# Designing a two-helix minibinder against a lipocalin-like domain: a trial-by-trial walkthrough

The target here is a lipocalin-like domain-containing protein from the bacterium Chitinophaga, and the binder is a 70-residue minibinder that lays two helices across it. The chemical problem is a mixed surface. Greasy side chains on neighbouring strands want to be covered, but charged and polar groups surround them and lose water when a binder arrives. A good binder has to bury the first without stranding the second.

All structures and outcomes below are computed predictions; nothing here was measured at the bench.

Target sequence: MRTLILLFAAALMGACSSRSDNNAPGSVPAGTWRVTHFSERGSDETGDFSGYVFTFAANGSATAVKATTSKTGSWSMSSNNTRFNIDFGAKTDANKPLGELTDDWVIISITNNEIKLTDDNTSSAEFLTFGKN

Starting binder: SEEVERRIEEVLENYENIMRILGKIFEDAEAYARSPKGDPKIAANWFSDVPEYAEAARENALEQIKELLQ

This is the structural model for those sequences.
Amino acid sequence: MRTLILLFAAALMGACSSRSDNNAPGSVPAGTWRVTHFSERGSDETGDFSGYVFTFAANGSATAVKATTSKTGSWSMSSNNTRFNIDFGAKTDANKPLGELTDDWVIISITNNEIKLTDDNTSSAEFLTFGKN
Amino acid sequence: SEEVERRIEEVLENYENIMRILGKIFEDAEAYARSPKGDPKIAANWFSDVPEYAEAARENALEQIKELLQ
């Protein structure tokens, strides 16, 4: 097991490109964020989030602000740093678009400039990216 | 160390799980593209979205392993 794991890791590292973004698992870099991609079953719905600015505070508070309107929700990461949980209220028509973000997202990657997420309910085929402002 | 190796195994298991999820989504995109009601523009979004997120997952796993081996 050890030898196989180390050999497999070395093979993956051989394909690694040089990236300067260093973000430790379990944290979200400070700053403000915007949705740069949101799709569901191949339908691009990114535009529904236009004008929203997001924060993810260390105390677990999340905010979404558009013009003079704001909504407060929550965020957290799973203990294994594999999930990014967002709660802006129920997934209902009345709570769109922010309710669409409420989920236990699977973390694809978190860097200093980008948070990439997907939903493990594959029938929804949801992809979500936050980009740093 | 044994702790570093355990942490690497966890990164690889998570990567494999992500790839399983993305693979199923890609299969669903192919089925949609072939269906009588499939919309080629919507299917094209799926085909571009899945590879982009798969590459990001691979790069993230590699970076995590690199940090663990330092």

On the target, Val106, Ile108, Ala125 and Phe127 supply the greasy part. Around them sit Arg41, Lys116, Asp119 and Asp120, along with polar His37, Ser39 and Thr122. Each trial below changed the best design so far, called the parent.

## 1. Trial 1: I42Q, N45G, Y53W

These three helix 2 mutations together ranked worse than the parent, which was kept. In the parent, the binder's Ile42 and Asn45 both sat against the target's Gly42, and Asn45 also hydrogen-bonded to its backbone. Gln42 made no steady contact and Gly45 only a faint one. Trp53 still covered His37, Ile108, Lys116 and Phe127, but Tyr53's hydrogen bond to Thr129 gave way to one with the backbone of Leu117. Lost contact around Gly42 may explain the drop, though the three changes can't be separated.

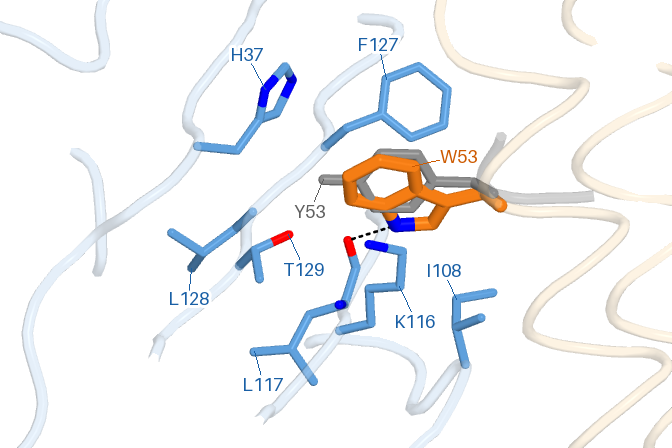
Close-up of Y53W, with the old side chain in gray, the new one in orange and target residues including His37, Ile108, Lys116 and Phe127 in blue. Dashes in these pictures mark polar contacts in a single prediction; the discussion ignores those that don't recur across predictions.

## 2. Trial 2: K24R, D28E, V50I

With these mutations, two on helix 1 and one on helix 2, predicted affinity increased, and the triple mutant became the new parent. Arg24 kept Lys24's contact with the target's Thr122. Asp28 had hardly touched the target, whereas the longer Glu28 formed a salt bridge with Arg41 and rested on Ser123. Ile50 stayed against Phe127, as Val50 had. Extra reach at 28 and extra greasy bulk at 50 are both plausible contributors, but this trial can't divide the credit.

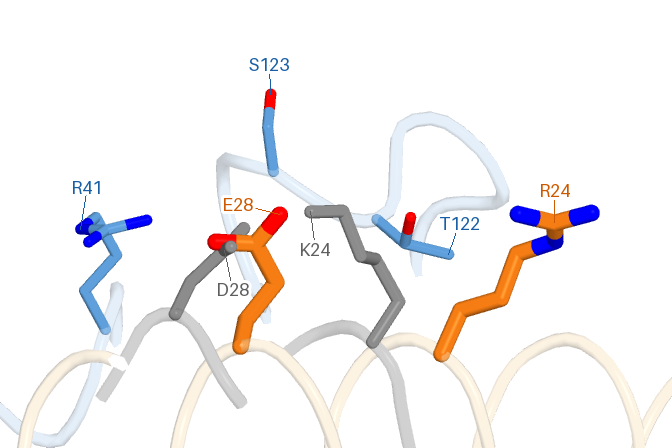
Close-up of D28E and K24R, with the target's Arg41, Thr122 and Ser123.

## 3. Trial 3: S1D

This mutation in the loop at the binder's start left the predicted affinity about where it was, so the parent stayed. Neither Ser1 nor Asp1 made steady contact with the target. A new negative charge that meets nothing probably has little to act on.

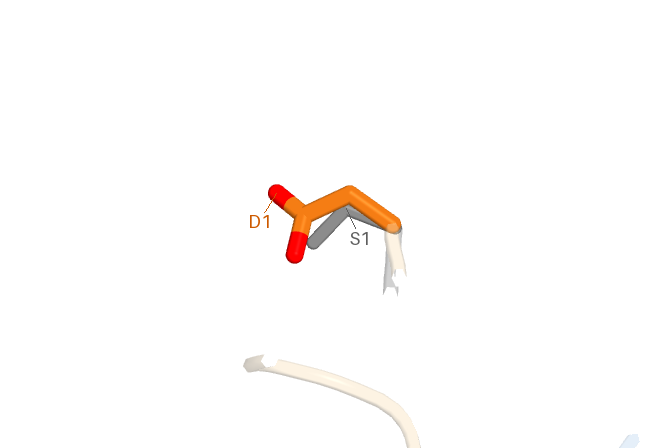
Close-up of S1D, where no target residue is close enough to be drawn.

## 4. Trial 4: E28S

Swapping helix 1's Glu28 for serine made no clear difference to the ranking, and the parent was retained. That is instructive, because Glu28 had a salt bridge to the target's Arg41 and contact with Ser123, while the short Ser28 had no steady contact at all. A likely reading is that this charge pair repaid little more than the cost of drying its two partners. It also cautions against crediting the new salt bridge for the result of trial 2.

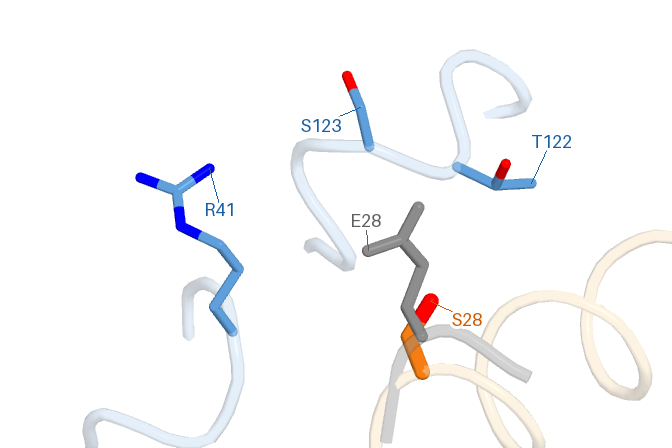
Close-up of E28S, with the target's Arg41, Thr122 and Ser123.

## 5. Trial 5: I21L, N45L, W46N

The combination of one helix 1 mutation and two on helix 2 was expected to be a weaker binder, so the parent carried on. Leu21 kept the contacts with the target's Val106 and Asp120 but lost Thr122. Leu45 still touched Gly42 without Asn45's hydrogen bond. Trp46 had covered Arg41, Gly42 and Ala125; Asn46 offered only a hydrogen bond to Gly42's backbone. The whole pose shifted too, and Glu28 traded Arg41 for Thr122 and Ser123. Losing the broad tryptophan surface is a reasonable suspect, but not an isolated one.

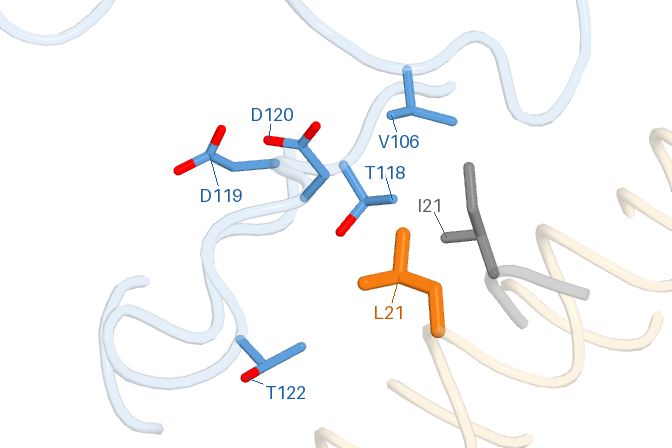
Close-up of I21L, with target residues including Val106, Asp120 and Thr122.

## 6. Trial 6: Y53V

Here a single helix 2 mutation made the modelled interaction weaker, and the parent remained in place. Tyr53 had lain against the target's His37, Ile108, Lys116 and Phe127 and hydrogen-bonded to Thr129. Val53 kept only Ile108 and Phe127. Elsewhere, Asp49 lost its hydrogen bond to His37, Ile50 its contact with Phe127, and Glu28 its salt bridge. Valine is greasy but small and has no hydroxyl, so it probably can't serve both the greasy and polar neighbours of this position.

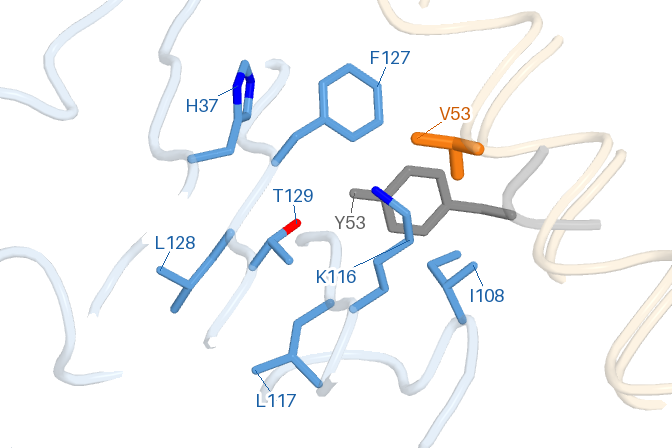
Close-up of Y53V, with target residues including His37, Ile108, Lys116, Phe127 and Thr129.

## 7. Trial 7: I21R, E28R, Y53R

Three arginines, two on helix 1 and one on helix 2, ranked far worse than the parent, which was not replaced. The model could no longer place the binder with confidence, so there are no new contacts to interpret. In the parent, Ile21 covered Val106, Asp120 and Thr122 on the target, Glu28 paired with Arg41, and Tyr53 filled the patch around Ile108 and Phe127. Positive charge brought to greasy ground, and near the target's own Arg41 and Lys116, is a likely cause, although the share of each mutation is unknown.

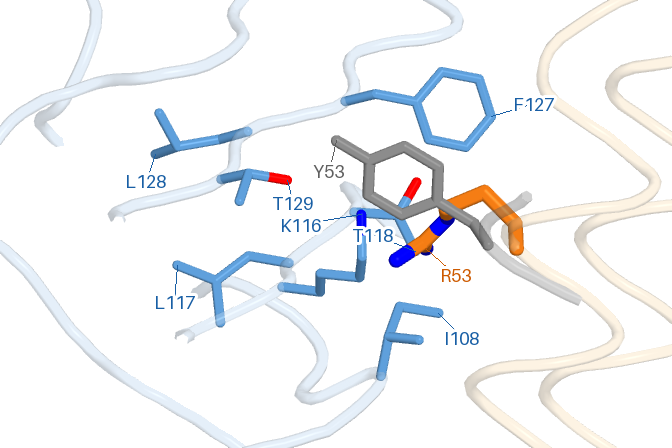
Close-up of Y53R laid onto the earlier design's pose, with target residues including Ile108, Lys116 and Phe127.

## 8. Trial 8: E59V

For this helix 2 mutation, predicted affinity was essentially unchanged and the parent held its place. Glu59 had no steady partner on the target; Val59 picked up a contact with the target's Arg19. A small greasy side chain beside a charged one probably gains little, which would fit the flat result.

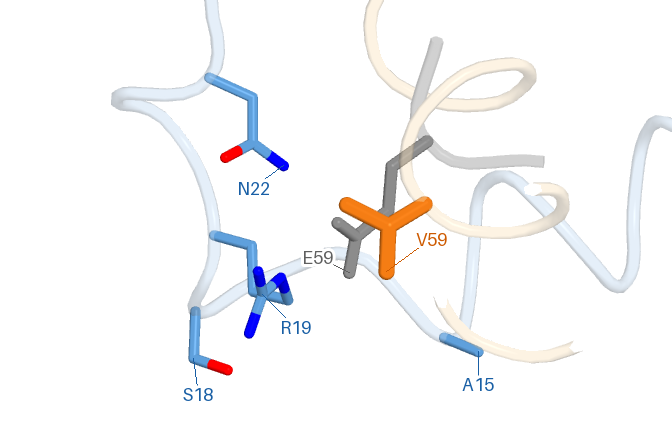
Close-up of E59V, with the target's Ala15, Ser18, Arg19 and Asn22.

## 9. Trial 9: N45H, I50T, E67I

This helix 2 trio ranked worse, leaving the parent as it was. His45 stayed against the target's Gly42, but its hydrogen bond there ran from backbone to backbone, replacing the one made by Asn45's side chain. Thr50 made only slight contact with Phe127, where Ile50 had been firmly seated. Position 67 had little contact before and no steady contact after. Ile42 and Trp46 also came away from Gly42, and Glu28 left Arg41 for Thr122. The more polar Thr50 may have covered Phe127 poorly, but the mutations came as a set.

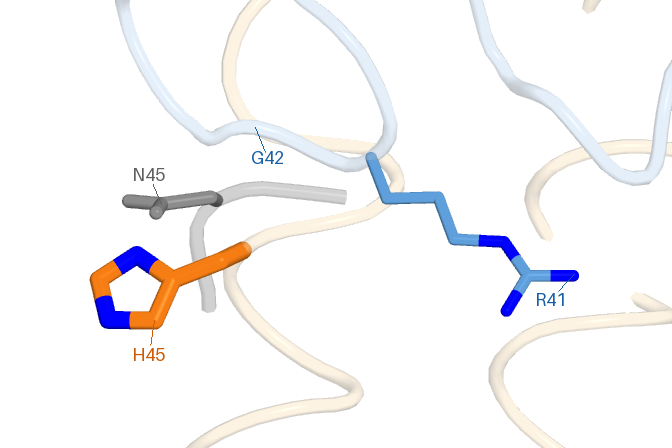
Close-up of N45H, with the target's Arg41 and Gly42.

## 10. Trial 10: R24P, A57V, E59Q

One helix 1 mutation and two on helix 2 gave a design expected to be a far weaker binder, so the parent survived. The contacts alone don't account for so large a fall: Pro24 still touched the target's Thr122, Val57 gained contact with Ile108, and Gln59 was as idle as Glu59. Only Asn14's contact with Thr82 disappeared, while Trp46 gained a hydrogen bond to Arg41's backbone. Proline fits poorly within a helix, so R24P may have damaged the binder's own fold, though no trial tested it alone.

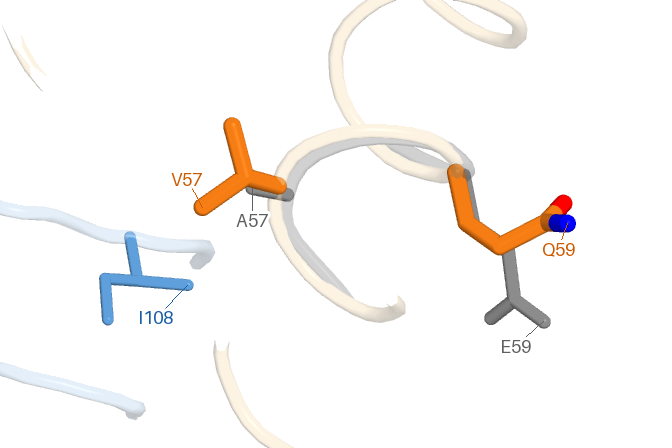
Close-up of E59Q and A57V, with the target's Ile108.

## 11. Trial 11: L12Y

Replacing helix 1's Leu12 with tyrosine produced no real shift in the ranking, and the parent was kept. Leu12 had touched the target's Phe8, away from the main patch; Tyr12 had no steady contact. That single greasy contact seems to have been worth little in the prediction.

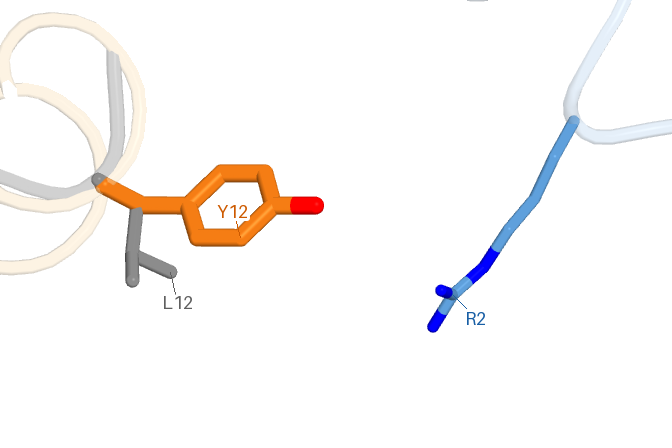
Close-up of L12Y, with the target's Arg2.

## 12. Trial 12: E55P, A56P, E63G

With two prolines and a glycine in helix 2, the modelled interaction got weaker, and the parent was not displaced. Pro56 still touched the target's Lys116, as Ala56 had, and neither 55 nor 63 had made more than faint contact. The losses fell on neighbours: Ile50 came off Phe127, and Glu52 lost its salt bridge with Lys116. Prolines and glycine tend to disrupt helices, which could explain losses at unchanged residues.

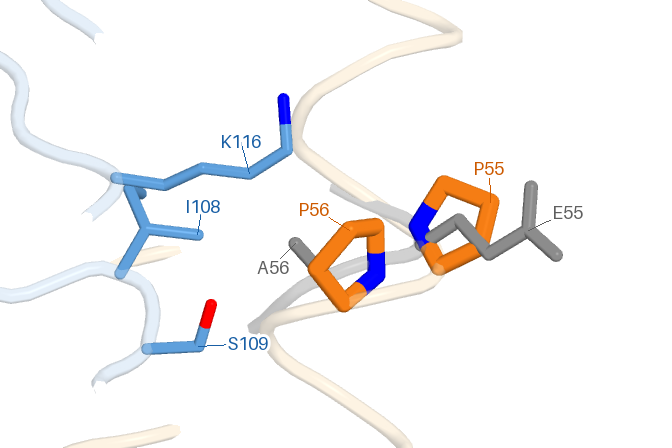
Close-up of A56P and E55P, with the target's Ile108, Ser109 and Lys116.

## 13. Trial 13: E52H

This helix 2 mutation ranked about level with the parent, which therefore stayed. Glu52 had formed a salt bridge with the target's Lys116, and His52 found no steady partner. As with Glu28, an opposite-charge pair vanished at little predicted cost, perhaps because both groups are well satisfied by water.

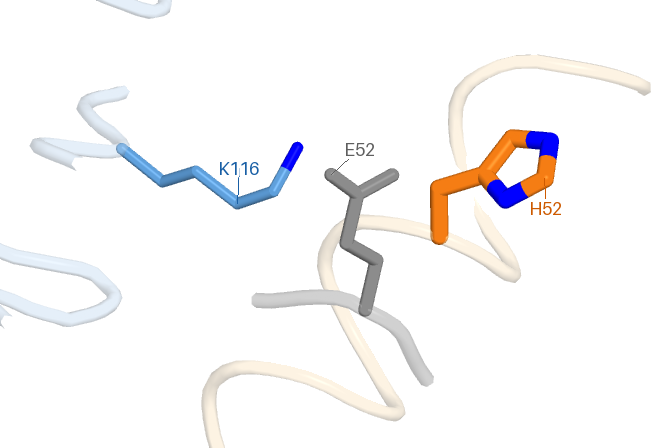
Close-up of E52H, with the target's Lys116.

## 14. Trial 14: I25L, W46H, E52W

Together, one helix 1 mutation and two on helix 2 sharply decreased predicted affinity, and the parent was left untouched. No reliable pose came back, so the new contacts are unknown. At stake were Ile25's contacts with the target's Thr122, Ala125 and Phe127, Trp46's cover over Arg41, Gly42 and Ala125, and Glu52's salt bridge. Since losing Glu52 alone had cost little, its missing charge is unlikely to be the whole story. Shrinking Trp46 is one candidate, and placing a large tryptophan at 52 is another.

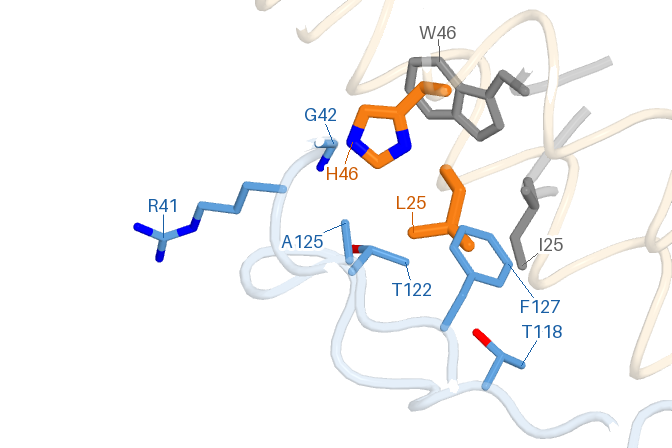
Close-up of I25L and W46H, with target residues including Arg41, Gly42, Ala125 and Phe127.

## 15. Trial 15: I25Y

A single helix 1 mutation ranked better than the parent and took its place. Ile25 had rested on the target's Thr122, Ala125 and Phe127. Tyr25 kept all three, added Asn121, and gained hydrogen bonds to Thr118, Asp119 and the backbones of Asp120 and Asn121. Nearby, Arg24 exchanged its contact with Thr122 for a salt bridge with Asp120. Tyrosine probably suits this spot because its ring covers greasy surface while its hydroxyl serves polar neighbours, a combination isoleucine lacks.

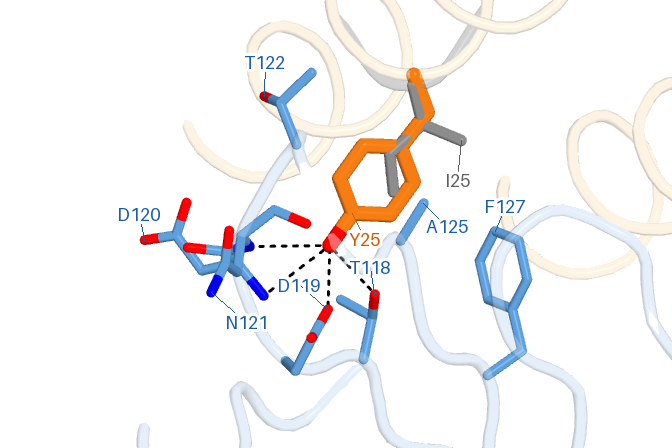
Close-up of I25Y, with target residues including Thr118, Asp119, Asp120, Asn121 and Phe127.

## 16. Trial 16: A56T

For this helix 2 mutation the ranking barely moved, and the parent, now carrying Tyr25, went forward. Thr56 kept the contact with the target's Lys116 and added Ile108, while Asn60 gained a hydrogen bond to Ile108's backbone. Those additions brought no clear predicted benefit, and the contacts don't show why.

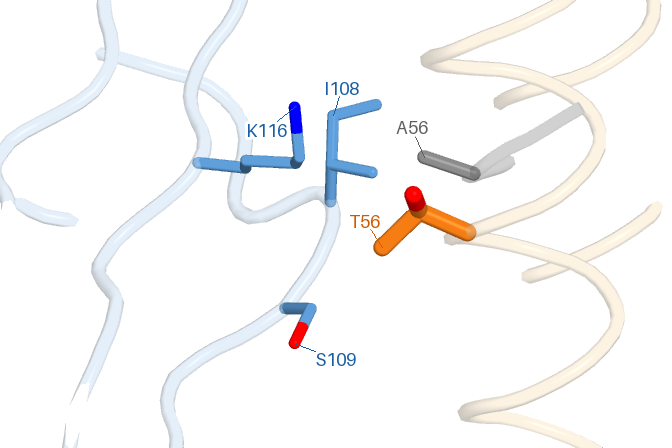
Close-up of A56T, with the target's Ile108, Ser109 and Lys116.

## 17. Trial 17: I50S

Changing helix 2's Ile50 to serine was expected to give a far weaker binder, so the parent was retained. Ile50 had sat against the target's Phe127; with Ser50 the model gave no dependable pose. A small polar side chain probably can't replace greasy cover over an aromatic ring.

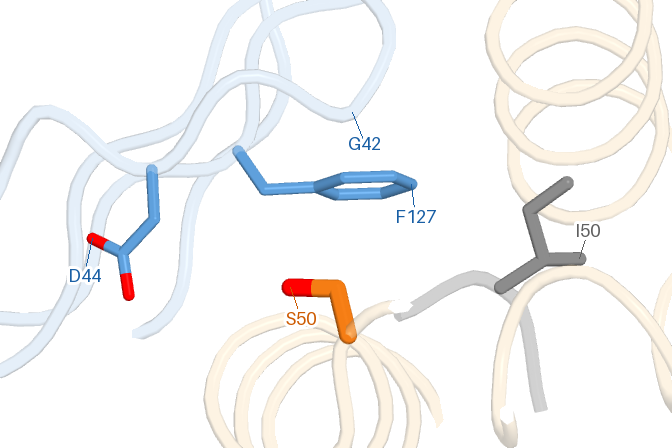
Close-up of I50S laid onto the earlier design's pose, with the target's Gly42, Asp44 and Phe127.

## The best design

The overall best was the design from trial 15, which carries K24R, D28E, V50I and I25Y. It is predicted to bind more strongly than the start.

Best binder: SEEVERRIEEVLENYENIMRILGRYFEEAEAYARSPKGDPKIAANWFSDIPEYAEAARENALEQIKELLQ

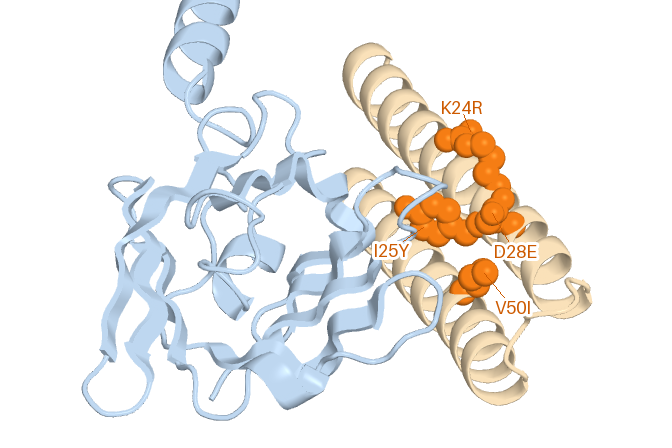
The whole final complex, with the target in pale blue, the binder in pale orange and the side chains that differ from the start as orange spheres.

## What this target wants from a binder

The predictions favor greasy and aromatic cover centred on the target's Phe127, with polar groups placed where they can hydrogen-bond. The clearest evidence comes from single mutations. Position 25 favors tyrosine over isoleucine. Position 53 favors tyrosine over valine, and tryptophan and arginine there appeared only in combinations that fared worse. Position 50 needs a greasy side chain: serine alone was very costly, and threonine sat in a losing set.

Other positions call for more caution. Keeping Trp46 over Arg41 and Ala125, Asn45 at Gly42 and Ile21 near Val106 looks sensible, but their replacements were only tried in groups.

Salt bridges at the rim look optional, since removing Glu28's or Glu52's changed little. Positions 1, 12 and 59 also tolerated single mutations, as did 56 with threonine. What the predictions advise against is polar or undersized side chains facing Phe127 and, less certainly, arginines crowded into the interface and prolines within either helix.